# Notebook: a minibinder against (+)-neomenthol dehydrogenase

## The starting design and its seat

The target was (+)-neomenthol dehydrogenase from Mesangiospermae, an enzyme of menthol metabolism; the sequence used may be one domain of it.

Target sequence: MNNEQSWKLQVNNAAITGIIVDSDFVRLTEIDLKAAKLKWVHHLMTQTYSLGEECLEINYYGVKRMIEALIPLLDFSDSPRIVNVSSSSGKLKFLPNEWAKGVFLDDESLTEERIEAVLNKFMKDFKEGELEANCWPSSLSAYTLAKASLNAYTKILAKRHKQFIVNSVCPGYVKTDMNCNTGNLTVEEGGENIVRLALLPEDGPSGLFFFQKEVSPL

The binder was a 67-residue minibinder with two strands, a connecting loop and a long helix.

Starting binder sequence: SGHNGYLVVPFPQPNKRDEPRPVTVIIALSQLSPGETLAELIAFMLIILRVLRRELRRQREEYRRRQ

Backbone model:
Amino acid sequence: MNNEQSWKLQVNNAAITGIIVDSDFVRLTEIDLKAAKLKWVHHLMTQTYSLGEECLEINYYGVKRMIEALIPLLDFSDSPRIVNVSSSSGKLKFLPNEWAKGVFLDDESLTEERIEAVLNKFMKDFKEGELEANCWPSSLSAYTLAKASLNAYTKILAKRHKQFIVNSVCPGYVKTDMNCNTGNLTVEEGGENIVRLALLPEDGPSGLFFFQKEVSPL
Amino acid sequence: SGHNGYLVVPFPQPNKRDEPRPVTVIIALSQLSPGETLAELIAFMLIILRVLRRELRRQREEYRRRQ
């Protein structure tokens, strides 16, 4: 009499049709890879308040909202997984602000509200030109904060949803034209590091950050 | 003009004697590196999907061989 609870859910490639970025509709046939190189150089040379806001939105707030909207789909699954693509640039060794580091490391008191308090303080200090004075990262500051926050959020999700397997991963330094092929992984190898977490067994680890194949400290 | 994305993959996963169970995976994607474009995000999402499909085939083949 429990057959309905054990039925499998099949969706005809809804994930591919769900490749619609958070705020925009884009025609795939108009992709221009040359423009990607120009944006990378500009991003390395520029760190403004507006780019910082956008970075937090792309890499933390937008991801969080999307996951929360999709959680009801996971309630239909026997063994749901969430894999958050993060970065080793979000490791806490790159975050010299000791208060913020303490918030992210204190598993007993960690909440979304405390994460967002860190991000609000960072943006206030950014607006006031006080990033260095308050020991925020000297370069890629918003990116580091967003990815560190995503790693902390991953821990919160794992505790809140013990029936899920929820992890974050830095797939590695993937060779791209944008980094002048300085990465040591192909795009396929980077994808493999992500998919490995997506397909963990039911008793697999949860609430952890991975670097490539291995668990990494925050 | 920044972008993020996601893959939602509802797939049956073989478990115990050919009883596939629904498994939903959310792969939440944001920038792999600062300055990643929409084109690069989409290309990487397609690669991830290809790798996922390949690995699911491999796991199903291994399961059949153990029968």

In the modelled complex, strand 2 of the binder paired with the target strand around R81 and V83, while its side chains met L70, L74, A198 and I194. The loop after it reached I58, N59, Y143 and K147. One face of the helix lay along V187, I194, V195 and L199, and binder residues R50 and R54 formed salt bridges with target residues E188 and E192. Strand 1 added contacts to M66 and L70.

Everything here is computed, structures and outcomes alike: each verdict came from a structure prediction model's interface score, not from a laboratory measurement.

## The connecting loop and the inner face of the helix

The first variant carried three mutations, Q31P and T37S in the loop and V51L on the helix. It was expected to weaken binding, so the starting design remained the working design. Q31 had touched I58 and N59, with backbone hydrogen bonds to N59, Y143 and K147 and a further bond to N59. P31 kept only I58 and the backbone bond to Y143. L51 exchanged E192 and V195 for E188, G191 and E192, T37 had no lasting target contact before or after, and the binder settled differently. Proline's side chain cannot hydrogen-bond, which may have contributed, but the three effects cannot be separated.

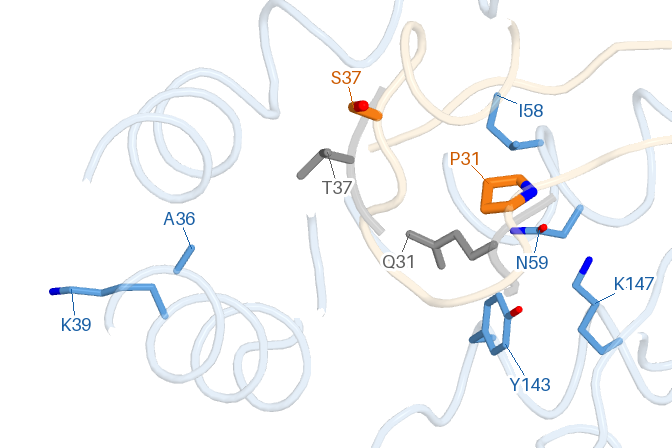
Q31P and T37S in close-up, with the old side chains gray, the new ones orange and target residues, including I58, N59, Y143 and K147, blue. Each close-up shows one of several predicted models, with close polar atoms joined by dashes; the description keeps to bonds found in a majority of the models.

The next variant had one mutation, I47A, on the helix. Consequence of I47A: strengthened binding, by prediction, and A47 was carried forward. I47 had packed against V187; A47 still did, and also met E188. Nearby, F44 gained P171, E40 gained T176 and I26 gained I82, while R21 lost D78 and V23 lost R81. A smaller side chain probably suited this spot, letting neighbors make more of their surroundings.

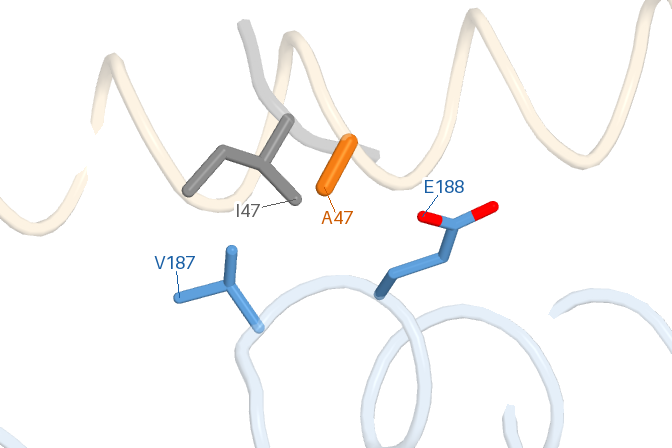
I47A beside target residues V187 and E188.

Three mutations followed together: L32F and P34E in the loop, and I48V on the helix. This variant was predicted to show far weaker binding than the working design, and was dropped. F32 kept L32's backbone bond to Y143 and its contact with P171, and added V174 and T176. E34 held on to L140 but lost Y143, and V48 still met I194. A charged glutamate is a poor match for the hydrophobic L140, which may have hurt, though nothing here isolates it from the other two changes.

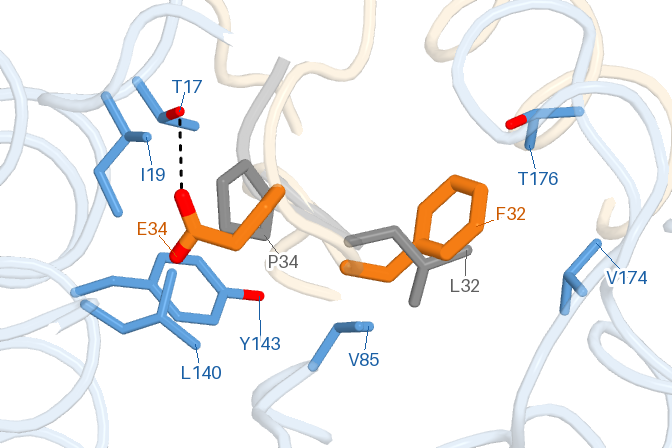
L32F and P34E near target residues L140, Y143, V174 and T176.

## The middle of strand 2 and the far side of the helix

I27L changed one strand 2 residue for another of the same size. The variant was a far weaker predicted hit than the working design, which stayed unchanged. I27 had packed against I194; L27 did too, and added V83. New contacts also appeared from S30, Q31 and P34. The contacts therefore do not explain the large loss; they show only that a gain in touching residues was no guarantee of a better score.

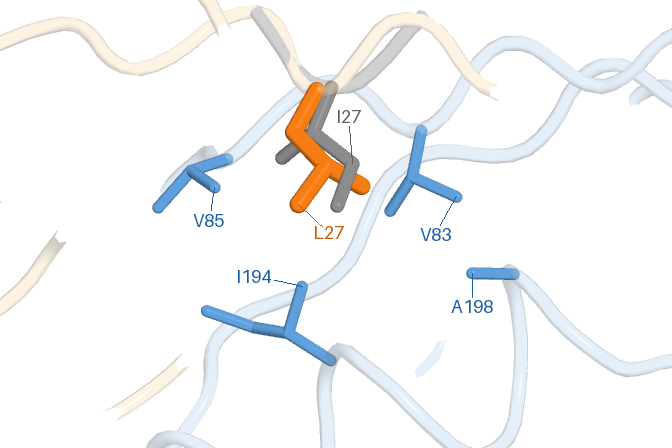
I27L among target residues V83, V85, I194 and A198.

L46Q placed a polar side chain on the helix. The thing to know about L46Q is that it was predicted to weaken the interaction with the target, so L46 was retained. Neither L46 nor Q46 had a lasting target contact. The cost may have come from within the binder, where a polar glutamine could replace leucine poorly, but the interface contacts cannot confirm that.

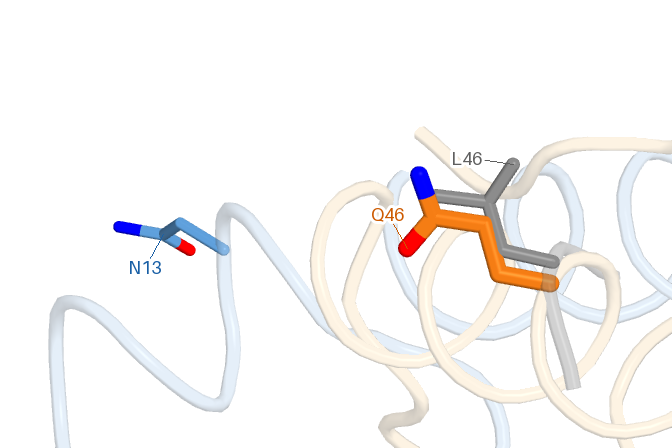
L46Q with target residue N13.

L41I, also on the helix, was expected to weaken binding by a large margin, and it was not kept. Position 41 had no lasting target contact with either side chain. Elsewhere R21 regained its contact with D78 and added a salt bridge to it, and V23 regained R81. Those are favorable-looking changes, so the contacts leave this result unexplained.

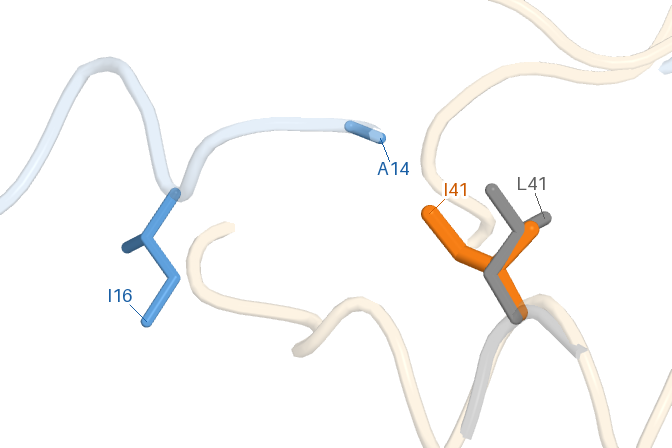
L41I with target residues A14 and I16.

## The loop tip, strand 2 and strand 1

S33Y put a large aromatic residue in the loop. Consequence of S33Y: strengthened binding, as modelled, and Y33 joined A47 in the working design. S33 had only grazed Y143, whereas residue 33 now made a backbone hydrogen bond to it. Farther away, V8 reached L73, K16 formed a salt bridge with E202, and R21 met D78 again. Tyrosine's larger surface may have helped settle the loop, although the new bond came from the backbone, not the ring.

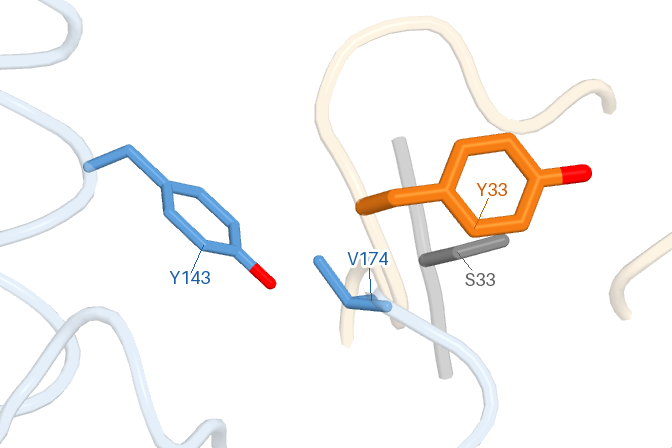
S33Y near target residues Y143 and V174.

The next variant combined V25D and A28V on strand 2 with M45F on the helix. It was predicted to bind far more weakly than the working design, and none of the three was adopted. V25 had packed against R81 and A198; D25 merely brushed S79 and R81. V28 lost A28's contact with I67 and its backbone pairing with V85, keeping only the pairing with V83. Position 45 had no lasting contact either way. The binder also shifted, bringing E40 near the like-charged D177 and costing contacts from V8, F11 and K16. Aspartate's charge suits the neighborhood of A198 poorly, a possible factor among three.

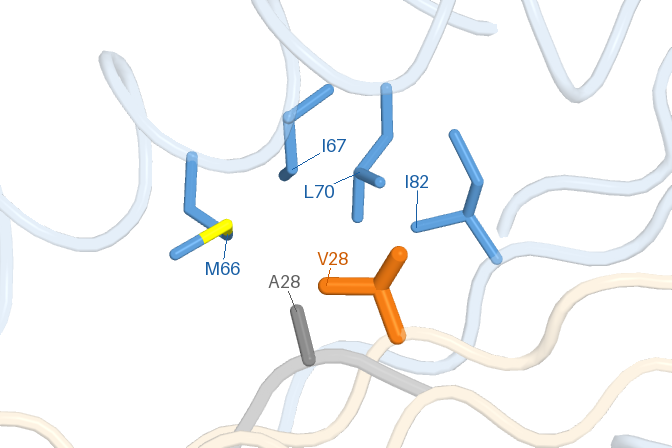
A28V near target residues M66, I67, L70 and I82, with the old binder laid onto the new pose.

Y6A trimmed an aromatic residue on strand 1. The variant was a weaker predicted hit than the working design, and Y6 stayed. Y6 had packed against M66 and L70; A6 touched E214 instead as the binder moved. L7 gained backbone pairing with V215, but N4 lost its bond to I58, and V8 lost both L70 and L73. Alanine is probably too small to fill the tyrosine's place against those hydrophobic residues.

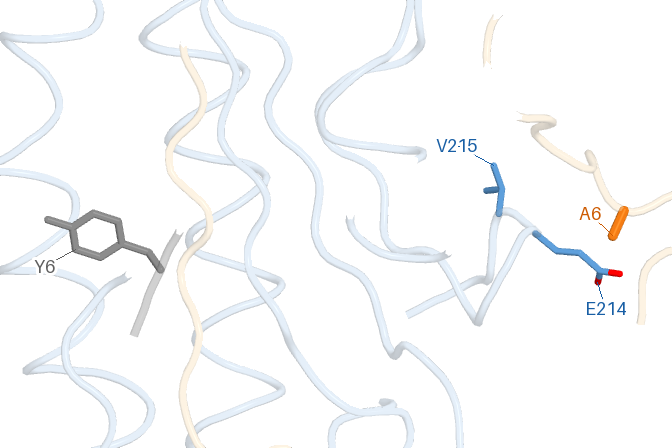
Y6A near target residues E214 and V215, with the old binder laid onto the new pose.

## The helix at I194 and the two strands

I48T tested a more polar side chain on the helix. The thing to know about I48T is that it was predicted to weaken the interaction with the target greatly, and I48 was kept. T48 still touched I194 and added G191, but the pose shifted, and V8 lost L73, V9 lost W7 and K16 lost its salt bridge with E202. Threonine offers less hydrophobic surface to I194 than isoleucine, a likely part of the cost.

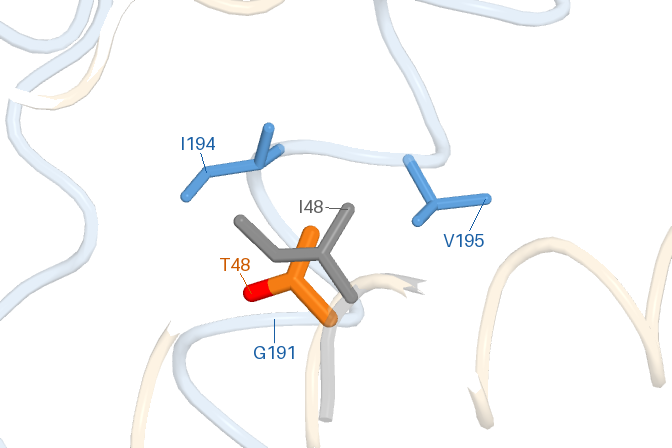
I48T beside target residues G191, I194 and V195.

N4P, on strand 1, was expected to weaken binding severely, and was set aside. The side chain of N4 had hydrogen-bonded to the backbone of I58; P4 packed against G62 and V63 instead. R21 gained a salt bridge with E202 and L32 gained V174, but P22 lost its backbone bond to S77 and A28 lost I67 as the pose moved. Proline's side chain could not replace the asparagine's hydrogen bond, which may account for some of the drop.

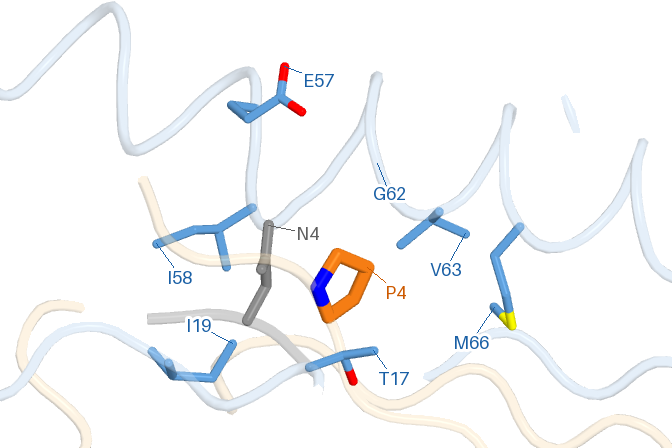
N4P near target residues I58, G62, V63 and M66.

V25Q returned to strand 2. Consequence of V25Q: greatly weakened binding in the prediction, so V25 remained. The valine had packed against R81 and A198. For Q25 the model offered no placement reliable enough to read contacts from, so the new interface cannot be described. A polar amide is a plausible mismatch beside A198, as aspartate may have been in the earlier combination.

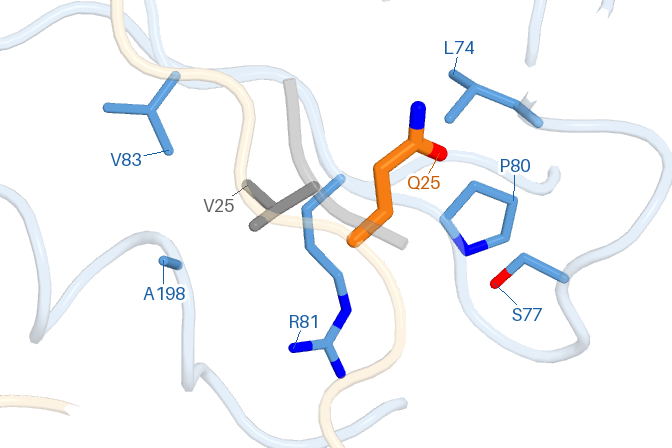
V25Q near target residues R81 and A198, with the variant laid onto the earlier design's pose.

## The strand 1 turn and the start of the helix

Q13K, K16E and L38I were introduced together. The variant was predicted to show weaker binding than the working design, which was left as it was. Q13 had hydrogen-bonded to E202, and K13 made a salt bridge with it. K16 had held that same glutamate, but E16 had no lasting contact. I38 newly met V11 and N13, and L32 gained V174. One positive partner for E202 had effectively replaced another, so the contacts do not clearly explain the loss, nor do they say which mutation caused it.

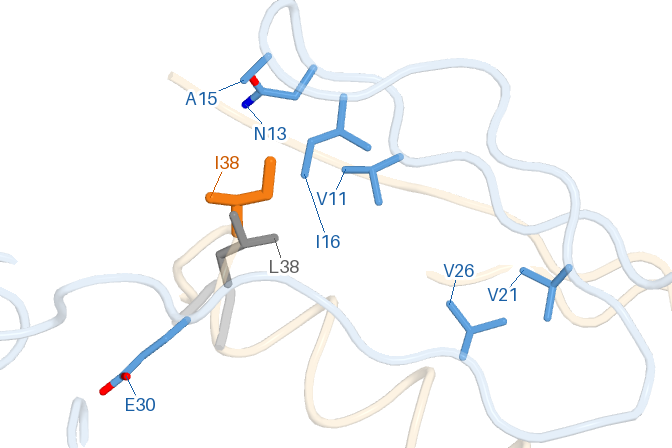
L38I near target residues V11 and N13.

G5A added a single methyl group to strand 1. The variant was a far weaker predicted hit than the working design, and G5 was kept. Both residues only skimmed M66. The recorded losses lay elsewhere: V8 from L73, and K16 from E202. Even so small an addition may have crowded the strand, though the contacts do not show this directly.

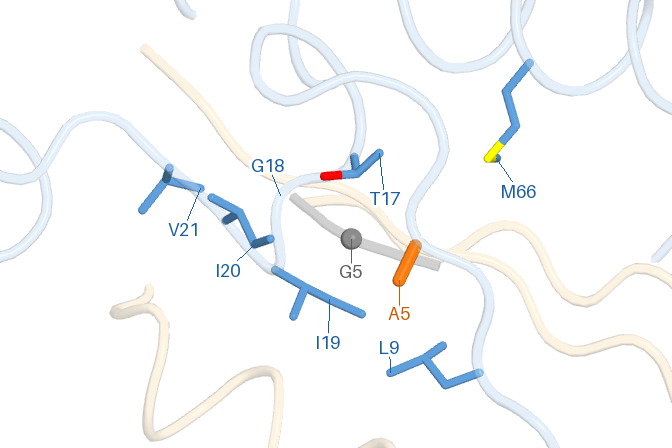
G5A near target residue M66.

F44W enlarged an aromatic side chain on the helix. The thing to know about F44W is that it was predicted to weaken the interaction with the target, and F44 stayed. W44 kept P171, V187, G190 and I194, gained V174 and lost G191. S1 and G2 found new contacts at A14 and A15, while V8, K16 and V23 lost theirs with L73, E202 and R81. The bulkier ring probably fitted this already occupied site less well.

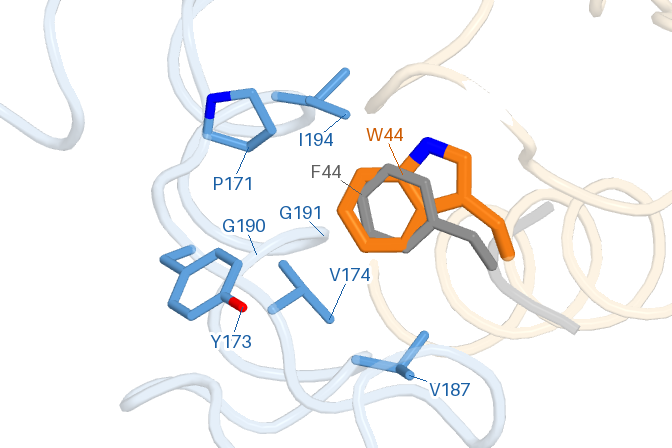
F44W near target residues P171, V174, V187, G190, G191 and I194.

Another combination joined P12D and K16E, around the strand 1 turn, with Q31E in the loop. It was expected to improve binding, and all three mutations entered the working design. D12, like P12, had no lasting target contact. E16 gave up the salt bridge with E202 and sat near E202 and D203, where like charges should repel. E31 preserved every contact of Q31, including those to N59 and K147. Q13 gained hydrogen bonds to R81 and to the backbone of L199, and P22 met D78. Glutamate's negative charge near the positive K147 may have helped, but the three contributions remain unseparated.

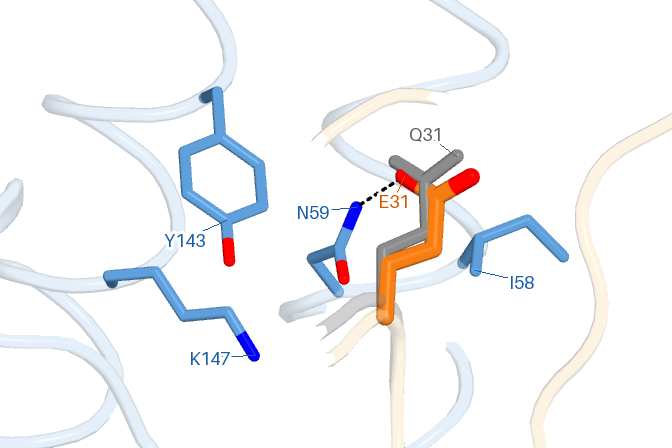
Q31E near target residues I58, N59, Y143 and K147.

That variant was the overall best, carrying P12D, K16E, Q31E, S33Y and I47A relative to the start. It was predicted to bind far better than the starting design, with a confidently modelled interface.

Final binder sequence: SGHNGYLVVPFDQPNERDEPRPVTVIIALSELYPGETLAELIAFMLAILRVLRRELRRQREEYRRRQ

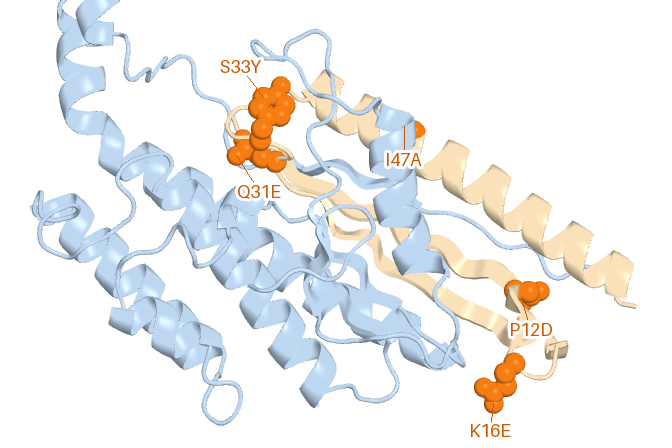
The whole final complex, with the target pale blue, the binder pale orange and the side chains that differ from the start shown as orange spheres.

## What this target wants from a binder

The predictions favored a hydrophobic strand 2 paired with the target strand at R81 and V83. Position 25 wanted valine: glutamine alone was far worse, and aspartate failed in company. Position 27 wanted isoleucine, even over leucine.

On strand 1, the predictions favored an asparagine at 4 to bond with I58, glycine at 5, and a large aromatic at 6 for M66 and L70.

The helix called for different sizes at different places: small alanine at 47 beside V187, phenylalanine rather than tryptophan at 44, and isoleucine at 48 against I194. Leucines 41 and 46 were also worth keeping, for reasons the contacts did not reveal.

In the loop, position 31 needed a side chain that could hydrogen-bond near N59 and K147. Glutamine and glutamate both did so, while proline lost those bonds in a weaker combination. Tyrosine at 33 was favored over serine. Glutamate at 34 appeared only in a poor combination, so caution there is tentative.

Position 16 stayed ambiguous: K16E occurred in one weaker and one stronger combination. The broad advice is to avoid polar or charged side chains against the hydrophobic patch at A198 and I194, to avoid extra bulk where strand 1 or the helix already fits closely, and not to judge a mutation by its number of contacts alone.